# Designing a minibinder against a Planctomycetia protein

The target is a carboxypeptidase regulatory-like domain-containing protein from Planctomycetia.

Target sequence: MNRSWIPTRRHSCFGLLLLAAIASTVGCGDNRRQGIEGTVTFDGQPVPNGNISFIPQGDARGPTAGAVIKDGRFTIDRARGTFTGTFRVEIVAARETAETVADPVTGERVSLREQYIPAKYNVQSELTAEIEAGGSNRLKYELTSK

Starting binder sequence: MSLNVEEIKEEIKEEVEYIKEIVEEKLDEENASYIITLLSTILNYVLEADDEELEIFSKILQFLIHYLEKGDYKKFEKVLFYLEDKISEQ

Predicted complex (target, then binder):
């Protein structure tokens, strides 16, 4: 059976959603990818729903990787993982508000969401990860509102 | 860091094309979850920019996420086409 498809995206370098272009000299075995897993709390509570992204930084090469956070946990298996190195980490989470808006296409009323993770953990993030070969890359992010 | 309004619009255009490729291949629970990750990241940049010009995109992105979470892929695809139309007017 042929391997399952995984979309590979070549992006311009605008930085929002980087699927990193392969650096010039890289060979490209999938066996270089590393799995990542971990936990995320906000003010001591598991983040019920969110997203985490790992963006290459410095001399790190390879793709940006990401996963959904559910009940404070995330997992990125090796097939979708990163290469080794240092990564900038962005964490976002949103929750529904009481405000709704009608979708003009479908007519359905949809609850609007608010982002509650401070910008210092996403658009202005200084969070990092060191991803190593052959190891358990188990990470813990304890985020705070302060 | 922040992206300016024009950079955010360009990223939305690129992500719409990418998401369409995923949908054409197969829209299932796994791919829907991945698309939610892409849309949620863009939405966060849109919300942080807090620019009146991006307000329509903020709402459309939230509709898309909502329908994927419900598993209503028909409504998702209709709204994706609507987003493509709107971003192309820019």
């Amino acid at each position: 059976m042929n391997r399952s498809w995984i979309p590979t995206r070549r992006h311009s370098c605008f930085g929002l959603l980087l699927l990193a272009a392969i650096a010039s000299t890289v060979g490209c075995g999938d066996n270089r990818r590393q799995g990542i897993e971990g936990t995320v709390t906000f003010d001591g509570q598991p983040v019920p729903n969110g997203n985490i992204s790992f963006i290459p930084q410095g001399d790190a090469r390879g793709p940006t990787a990401g996963a959904v956070i559910k009940d404070g946990r995330f997992t990125i298996d090796r097939a979708r993982g990163t290469f080794t190195g240092t990564f900038r980490v962005e964490i976002v989470a949103a929750r529904e508000t009481a405000e709704t808006v009608a979708d003009p296409v479908t007519g359905e009323r949809v609850s609007l969401r608010e982002q509650y993770i401070p910008a210092k953990y996403n658009v202005q993030s200084e969070l990092t990860a060191e991803i190593e070969a052959g190891g358990s890359n188990r990470l813990k992010y304890e985020l705070t509102s302060k | 860091m922040s992206l300016n309004v024009e950079e955010i619009k360009e990223e939305i255009k690129e992500e719409v094309e990418y998401i369409k490729e995923i949908v054409e291949e197969k829209l299932d629970e796994e791919n829907a979850s991945y698309i939610i990750t892409l849309l949620s990241t863009i939405l966060n940049y849109v919300l942080e920019a807090d620019d009146e010009e991006l307000e329509i995109f903020s709402k459309i992105l939230q509709f898309l996420i909502h329908y994927l979470e419900k598993g209503d892929y028909k409504k998702f695809e209709k709204v994706l086409f609507y987003l493509e139309d709107k971003i192309s007017e820019q």

All structures and binding outcomes here are computed predictions, with no experiment behind them.

## Mutant 1: E11M

In the computational screen, E11M is predicted to strengthen binding. On binder helix 1, E11 only grazes target F14, and M11 has no stable contact. The pose shifts, however, and helix 2 gains contacts: binder Y34 hydrogen-bonds to the backbone of target T64, while binder T37 and S40 pack against target G66 and N51, respectively. Any benefit therefore seems indirect. This mutant becomes the incumbent, the best design so far.

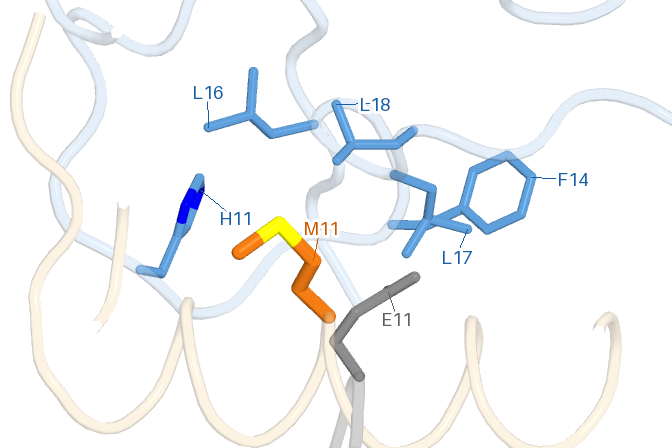
E11M near target F14, L17 and L18, with the old side chain in gray, the new one in orange and target residues in blue. The close-ups each come from a single predicted structure, whose polar contacts are dashed; the text goes by what most predictions agree on, which may be fewer bonds.

## Mutant 2: M1R/L3I/E15A/E69I

Relative to the incumbent, this mutant greatly reduces predicted binding. No reliable pose emerges, so only the old contacts can guide us. Binder M1, L3 and E15 have little or no contact with the target, whereas E69, on helix 3, forms a salt bridge with target R113. Losing that charge pair is a plausible cause, though none of the mutations is isolated.

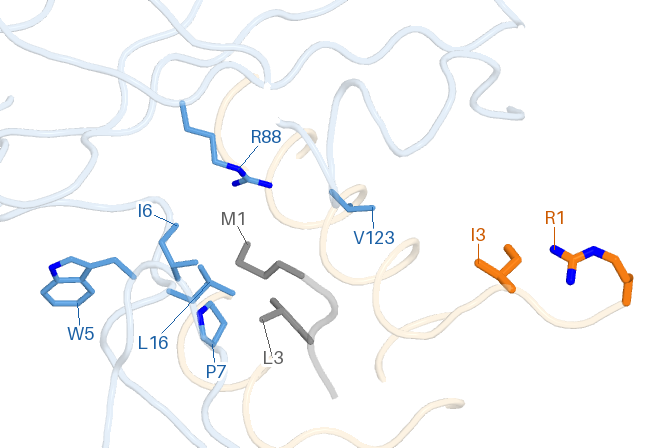
M1R and L3I, laid onto the earlier design's pose, near target W5, I6 and V123.

## Mutant 3: S40A/L47W

Modelled with the target, S40A/L47W appears to be a stronger binder. Both positions lie on helix 2. Binder L47 only brushes target Q115, but the broad tryptophan ring lies against target A94, R113, E114 and Q115. Binder A40 gives up serine's hydrogen bond to target N51 while still packing there. The pose shifts, and binder K59 leaves target V101.

The added packing probably explains the gain, although the two mutations cannot be separated. Both are carried forward.

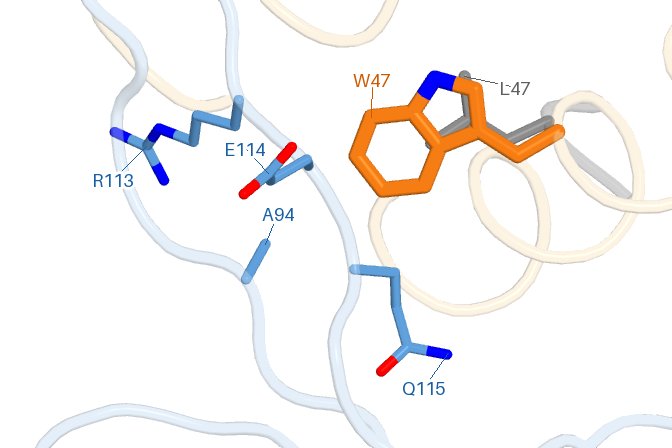
L47W beside target A94, R113, E114 and Q115.

## Mutant 4: E30L/Y67K

Introduced into the binder, E30L/Y67K severely compromises predicted affinity. The model finds no dependable pose. In the incumbent, binder E30 forms a salt bridge with target R80, and binder Y67 hydrogen-bonds to target D103 and T106 while packing against both and E108. Lysine might seem suited to those acidic neighbours, but it lacks tyrosine's flat ring. Either mutation could be responsible.

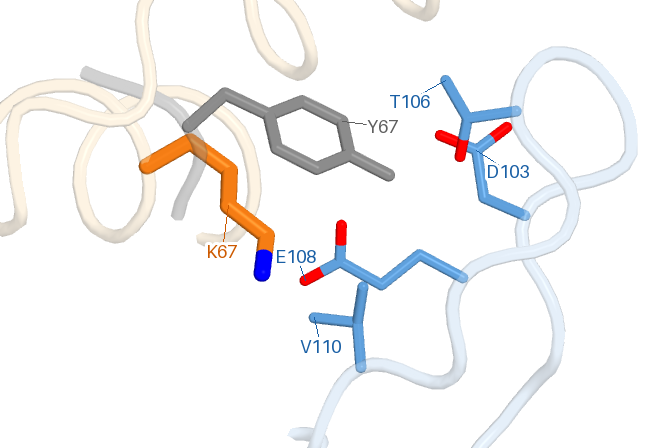
Y67K, laid onto the earlier design's pose, near target D103, T106 and E108.

## Mutant 5: F63K

F63K is predicted to weaken binding sharply. On helix 3, binder F63 covers target V101, D103, P104 and V110, whereas lysine reaches only D103 and V110. Binder Y67 also loses its packing on target E108, and binder Y82 on target P104. Despite its aspartate, this patch is largely nonpolar, and a flexible, charged side chain apparently fills it poorly.

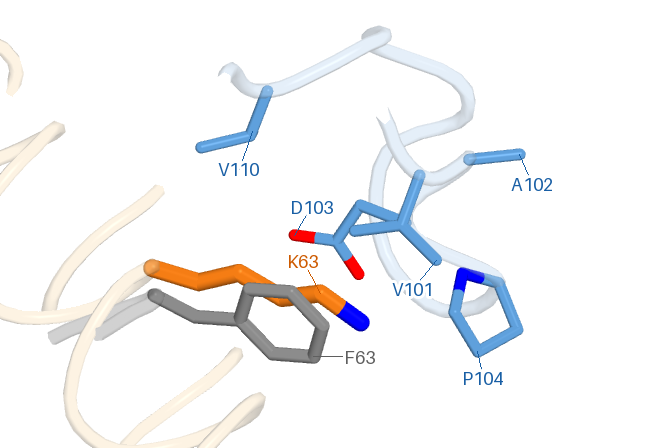
F63K among target V101, D103, P104 and V110.

## Mutant 6: M1K/F63L

The computed effect of M1K/F63L is a large drop in binding. Binder position 1 skims the target either way. Binder L63 retains target V101, D103 and V110, but the pose moves: binder Y67 stops packing on target T106, and binder K78 replaces V79 against target V105. Taken with F63K, this suggests that position 63 needs an aromatic ring as well as hydrophobicity, though M1K may contribute.

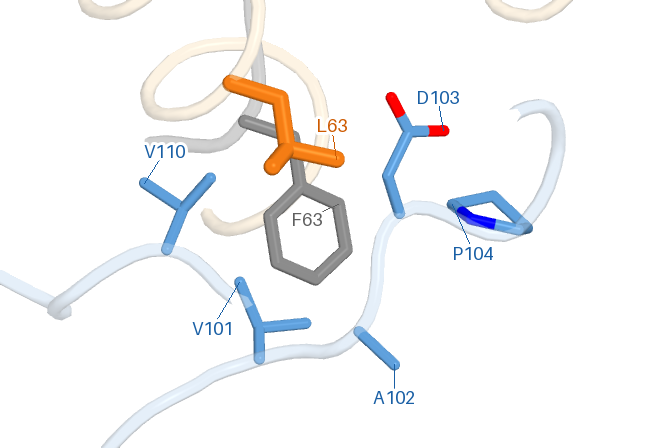
F63L among target V101, D103, P104 and V110.

## Mutant 7: V79T

In the modelled complex, V79T looks about as good a binder as the incumbent. On helix 4, binder V79 packs against target V105. The similarly shaped threonine instead hydrogen-bonds to target D103, and binder F63 gains contact with target A102. The exchange seems to break even, and the incumbent stays.

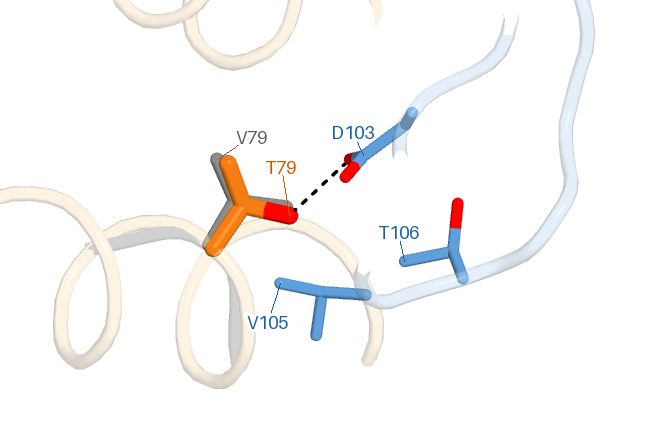
V79T near target D103, V105 and T106, with the old binder laid onto the new pose.

## Mutant 8: N31Y/Y34D/A40Q/N44Q

These helix 2 mutations give a lower predicted affinity. Binder Y31 and D34 lose the hydrogen bonds their predecessors made to target R80 and the T64 backbone, respectively. Binder Q40 only grazes target N51. Binder Q44 packs more widely than asparagine and keeps the hydrogen bond to target Q115, but loses the one to N122. The pose shifts too, so the cost may be spread along the helix.

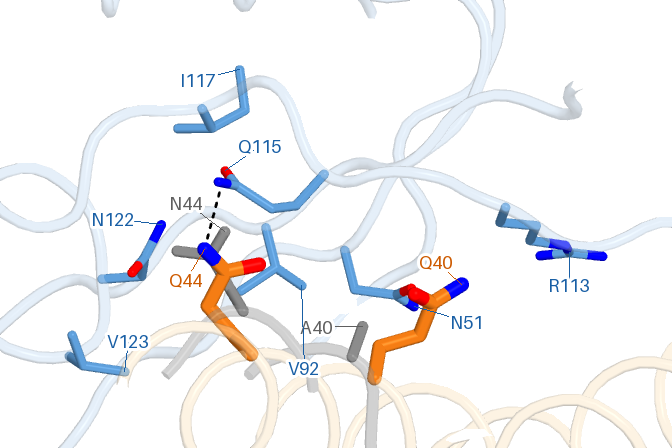
N44Q and A40Q near target N51, V92, Q115 and N122.

## Mutant 9: E15T/E30Y/I42L/V79T

The screen predicts that this combination strengthens binding. Binder positions 15 and 42 make no lasting target contact before or after, and T79 again hydrogen-bonds to target D103. Binder E30 paired with target R80 but also sat close to the negatively charged target D77. Tyrosine still packs on R80, sacrificing the salt bridge while removing that repulsion.

Since V79T alone changed little, E30Y is the likeliest contributor, though it is not isolated. All four mutations enter the incumbent.

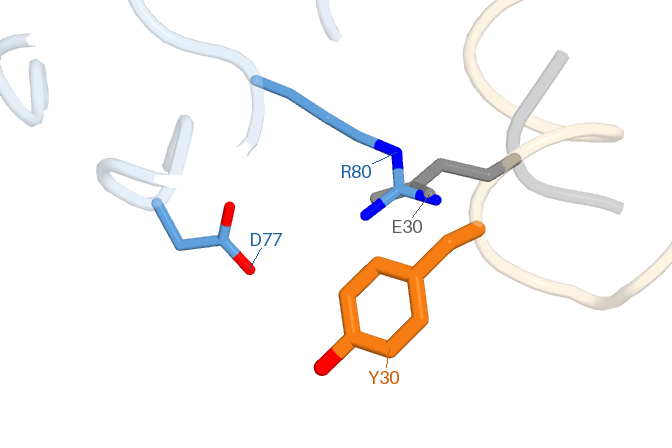
E30Y beside target D77 and R80.

## Mutant 10: S33N

S33N does essentially nothing to predicted binding. On helix 2, the larger asparagine packs against target V68, which serine hardly reaches. Elsewhere, binder Y45 gains a hydrogen bond to target R88 while binder N31 loses its bond to target R80. These changes may cancel, and the mutation is not kept.

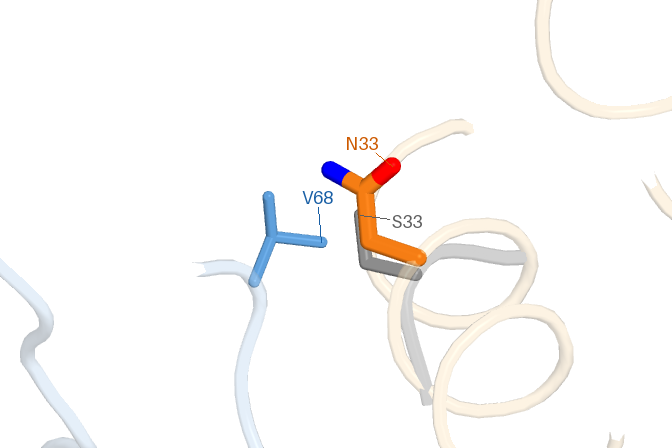
S33N beside target V68.

## Mutant 11: Y18R

Modelled on the target, Y18R seems no different as a binder. On helix 1, binder Y18 packs against target L18, whereas arginine finds no stable partner. That contact appears dispensable, and the incumbent stands.

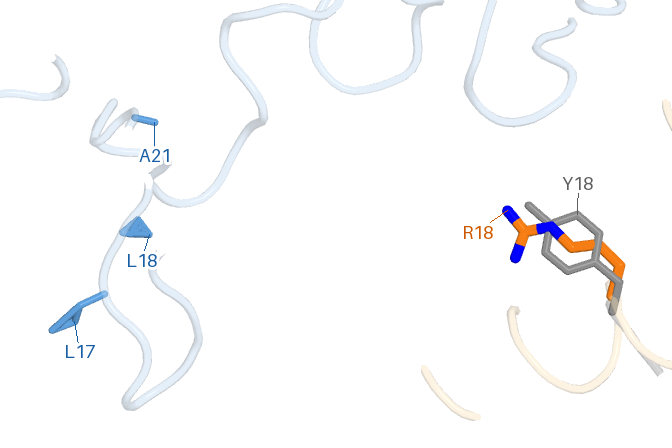
Y18R near target L17, L18 and A21.

## Mutant 12: Y18R/S33N

Introduced together, Y18R and S33N roughly conserve predicted affinity. The contacts repeat those of the single mutants: binder R18 leaves target L18, binder N33 meets target V68, and a hydrogen bond to target R88 replaces one to R80. The two neutral mutations show no synergy, and neither is adopted.

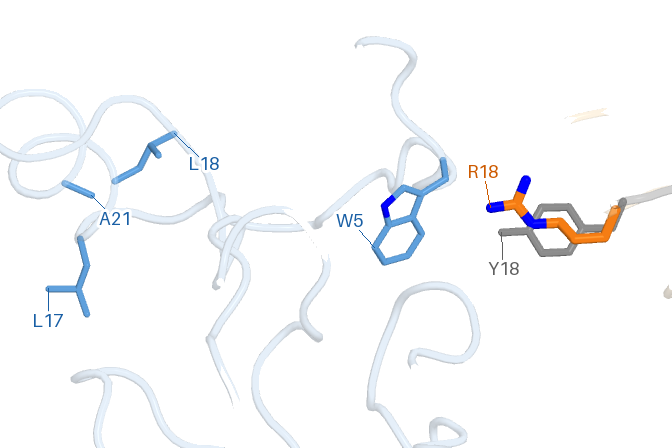
Y18R near target W5, L17, L18 and A21.

## Mutant 13: M11E/Y30E/S33A/W47L

This mutant is predicted to bind far more weakly. Three of its mutations restore starting residues. Binder L47 loses all of tryptophan's packing on target A94 and R113 through Q115. Binder E30 regains the salt bridge to target R80, along with the unfavorable proximity to D77. Binder position 11 moves from target I6 to L18 in a shifted pose, while A33, like serine, hardly reaches target V68. The result fits useful roles for binder W47 and Y30 without separating them.

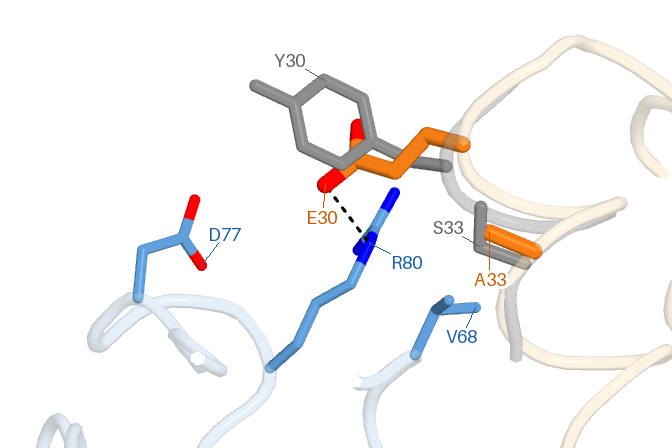
Y30E and S33A near target V68, D77 and R80.

## Mutant 14: A40N/Y67F

Compared with the incumbent, A40N/Y67F reduces computed binding. Binder F67 keeps the ring's packing but has no hydroxyl to bond with target D103 and T106. Binder N40 still packs on target N51, yet the pose shifts. Binder Y34 leaves target T64, A65 and G66 for R80, and binder Y30 gains a hydrogen bond to target D77. The missing hydroxyl, the added bulk at position 40, or both may be costly.

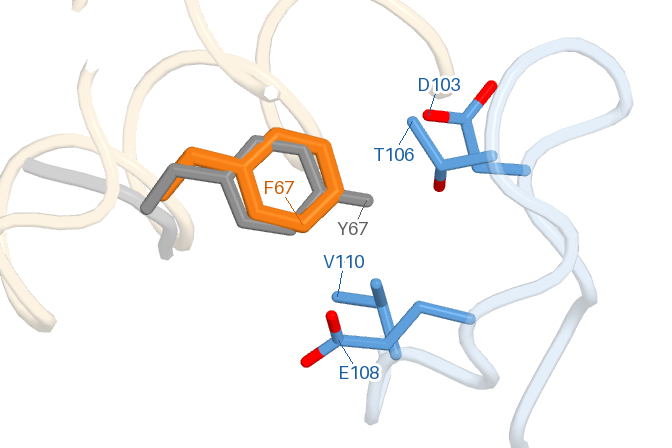
Y67F beside target D103, T106 and E108.

## Mutant 15: E69I/K75E

In the model, E69I/K75E appears to be a much weaker binder. Binder I69 loses the salt bridge to target R113. On helix 4, binder E75 still packs against target T106, but the charge reversal removes lysine's salt bridge to target E108. The pose also shifts. Charge pairing seems important here, although we cannot say which pair matters more.

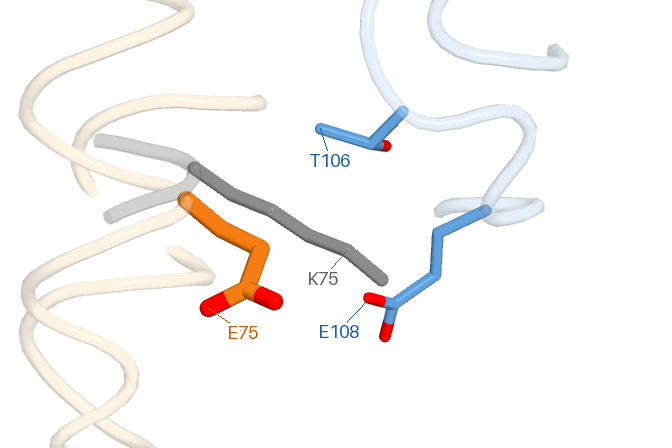
K75E near target T106 and E108.

## Mutant 16: A40T

A40T on its own lowers predicted affinity. Threonine still packs on target N51, but the pose moves, binder T37 stops packing on N51, and binder Y34 leaves target A65 and G66. The branched side chain probably keeps helix 2 from sitting snugly against the target's strands. A need for a small residue also fits the mutants carrying Q40 and N40.

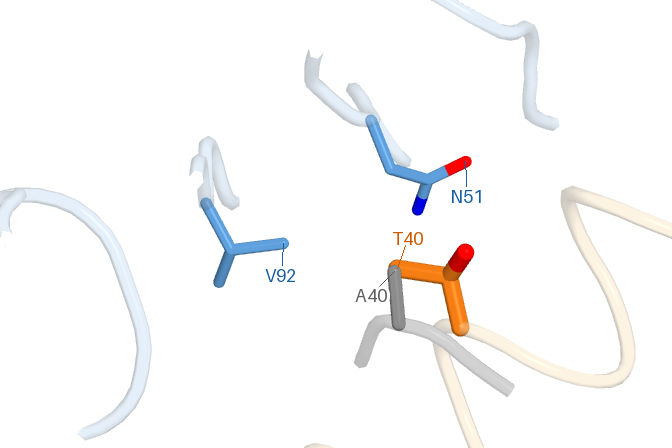
A40T near target N51 and V92.

## Mutant 17: M11E/T15E/E48D/F63Y

These mutations are predicted to leave binding about unchanged. Binder Y63 preserves aromatic packing, touches target P104 and hydrogen-bonds to the backbone of target A102. Binder D48 keeps glutamate's contact with target V123. Binder E11 moves from target I6 to W5, which E15 just brushes, and binder Y34 loses packing on target A65 and G66.

Tyrosine thus seems tolerated at position 63, and M11 is not essential in this setting, though gains could be masking losses. The incumbent stays.

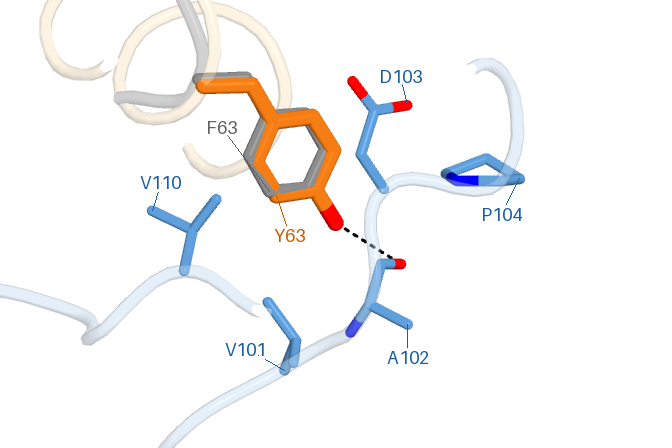
F63Y among target V101, A102, D103, P104 and V110.

## Mutant 18: I65V/Y67F

The computed effect of I65V/Y67F is weaker binding. Binder position 65 only skims target R113 with either side chain, while F67 again loses the hydrogen bonds to target D103 and T106. As the pose shifts, binder N31 loses its bond to target R80 and binder Y34 leaves target G66. Both mutants containing Y67F fare worse, which implicates the hydroxyl, although the mutation is never tested alone.

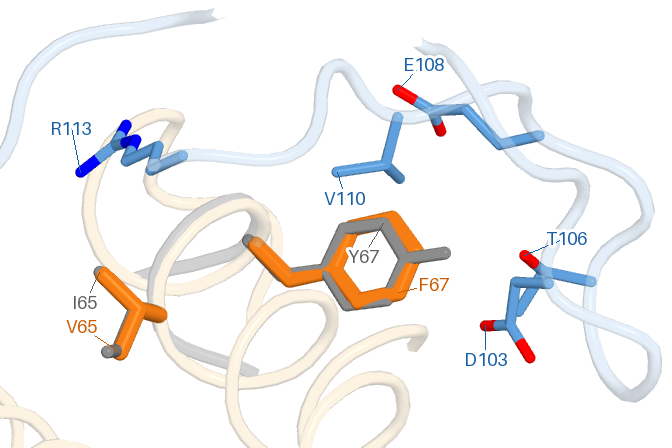
Y67F and I65V near target D103, T106, E108 and R113.

## What the target wants from a binder

The best design is mutant 9, which carries E11M/E15T/E30Y/S40A/I42L/L47W/V79T. It is predicted to bind far better than the starting design, with a confidently modelled interface.

Final binder sequence: MSLNVEEIKEMIKETVEYIKEIVEEKLDEYNASYIITLLATLLNYVWEADDEELEIFSKILQFLIHYLEKGDYKKFEKTLFYLEDKISEQ

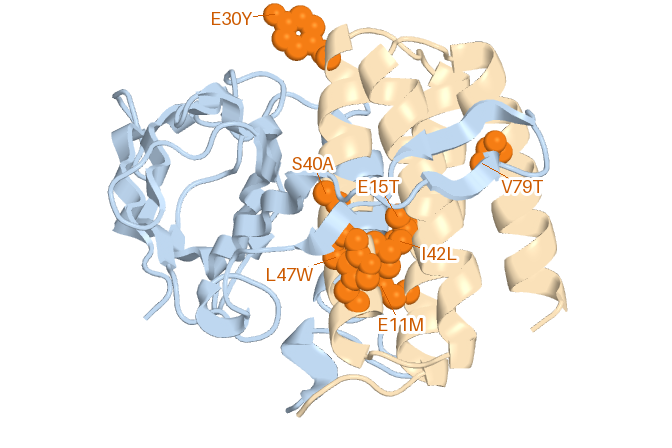
The final complex, with the target in pale blue, the binder in pale orange and side chains that differ from the start as orange spheres.

Along binder helix 2, the predictions favor a small residue at position 40, facing target N51, and a large aromatic at 47, covering target A94 and R113 through Q115. Tyrosine at 30 seems to suit target R80 without placing a negative charge beside D77. Binder N31, Y34, T37, N44 and Y45 supply hydrogen bonds along this face.

On binder helices 3 and 4, the predictions favor an aromatic at 63 against target V101 and V110, and tyrosine at 67 to bond with target D103 and T106. They also favor an acid at 69 opposite target R113 and a base at 75 opposite target E108. Binder positions 18, 33 and 79 tolerate the substitutions tested singly.

The changes to avoid, as modelled, are added bulk at binder position 40, loss of the ring at 47 or 63, loss of the hydroxyl at 67, and removal of the charge pairs at 69 and 75. Of these lessons, only those for positions 40 and 63 have support from single mutations; the others are inferred from combinations.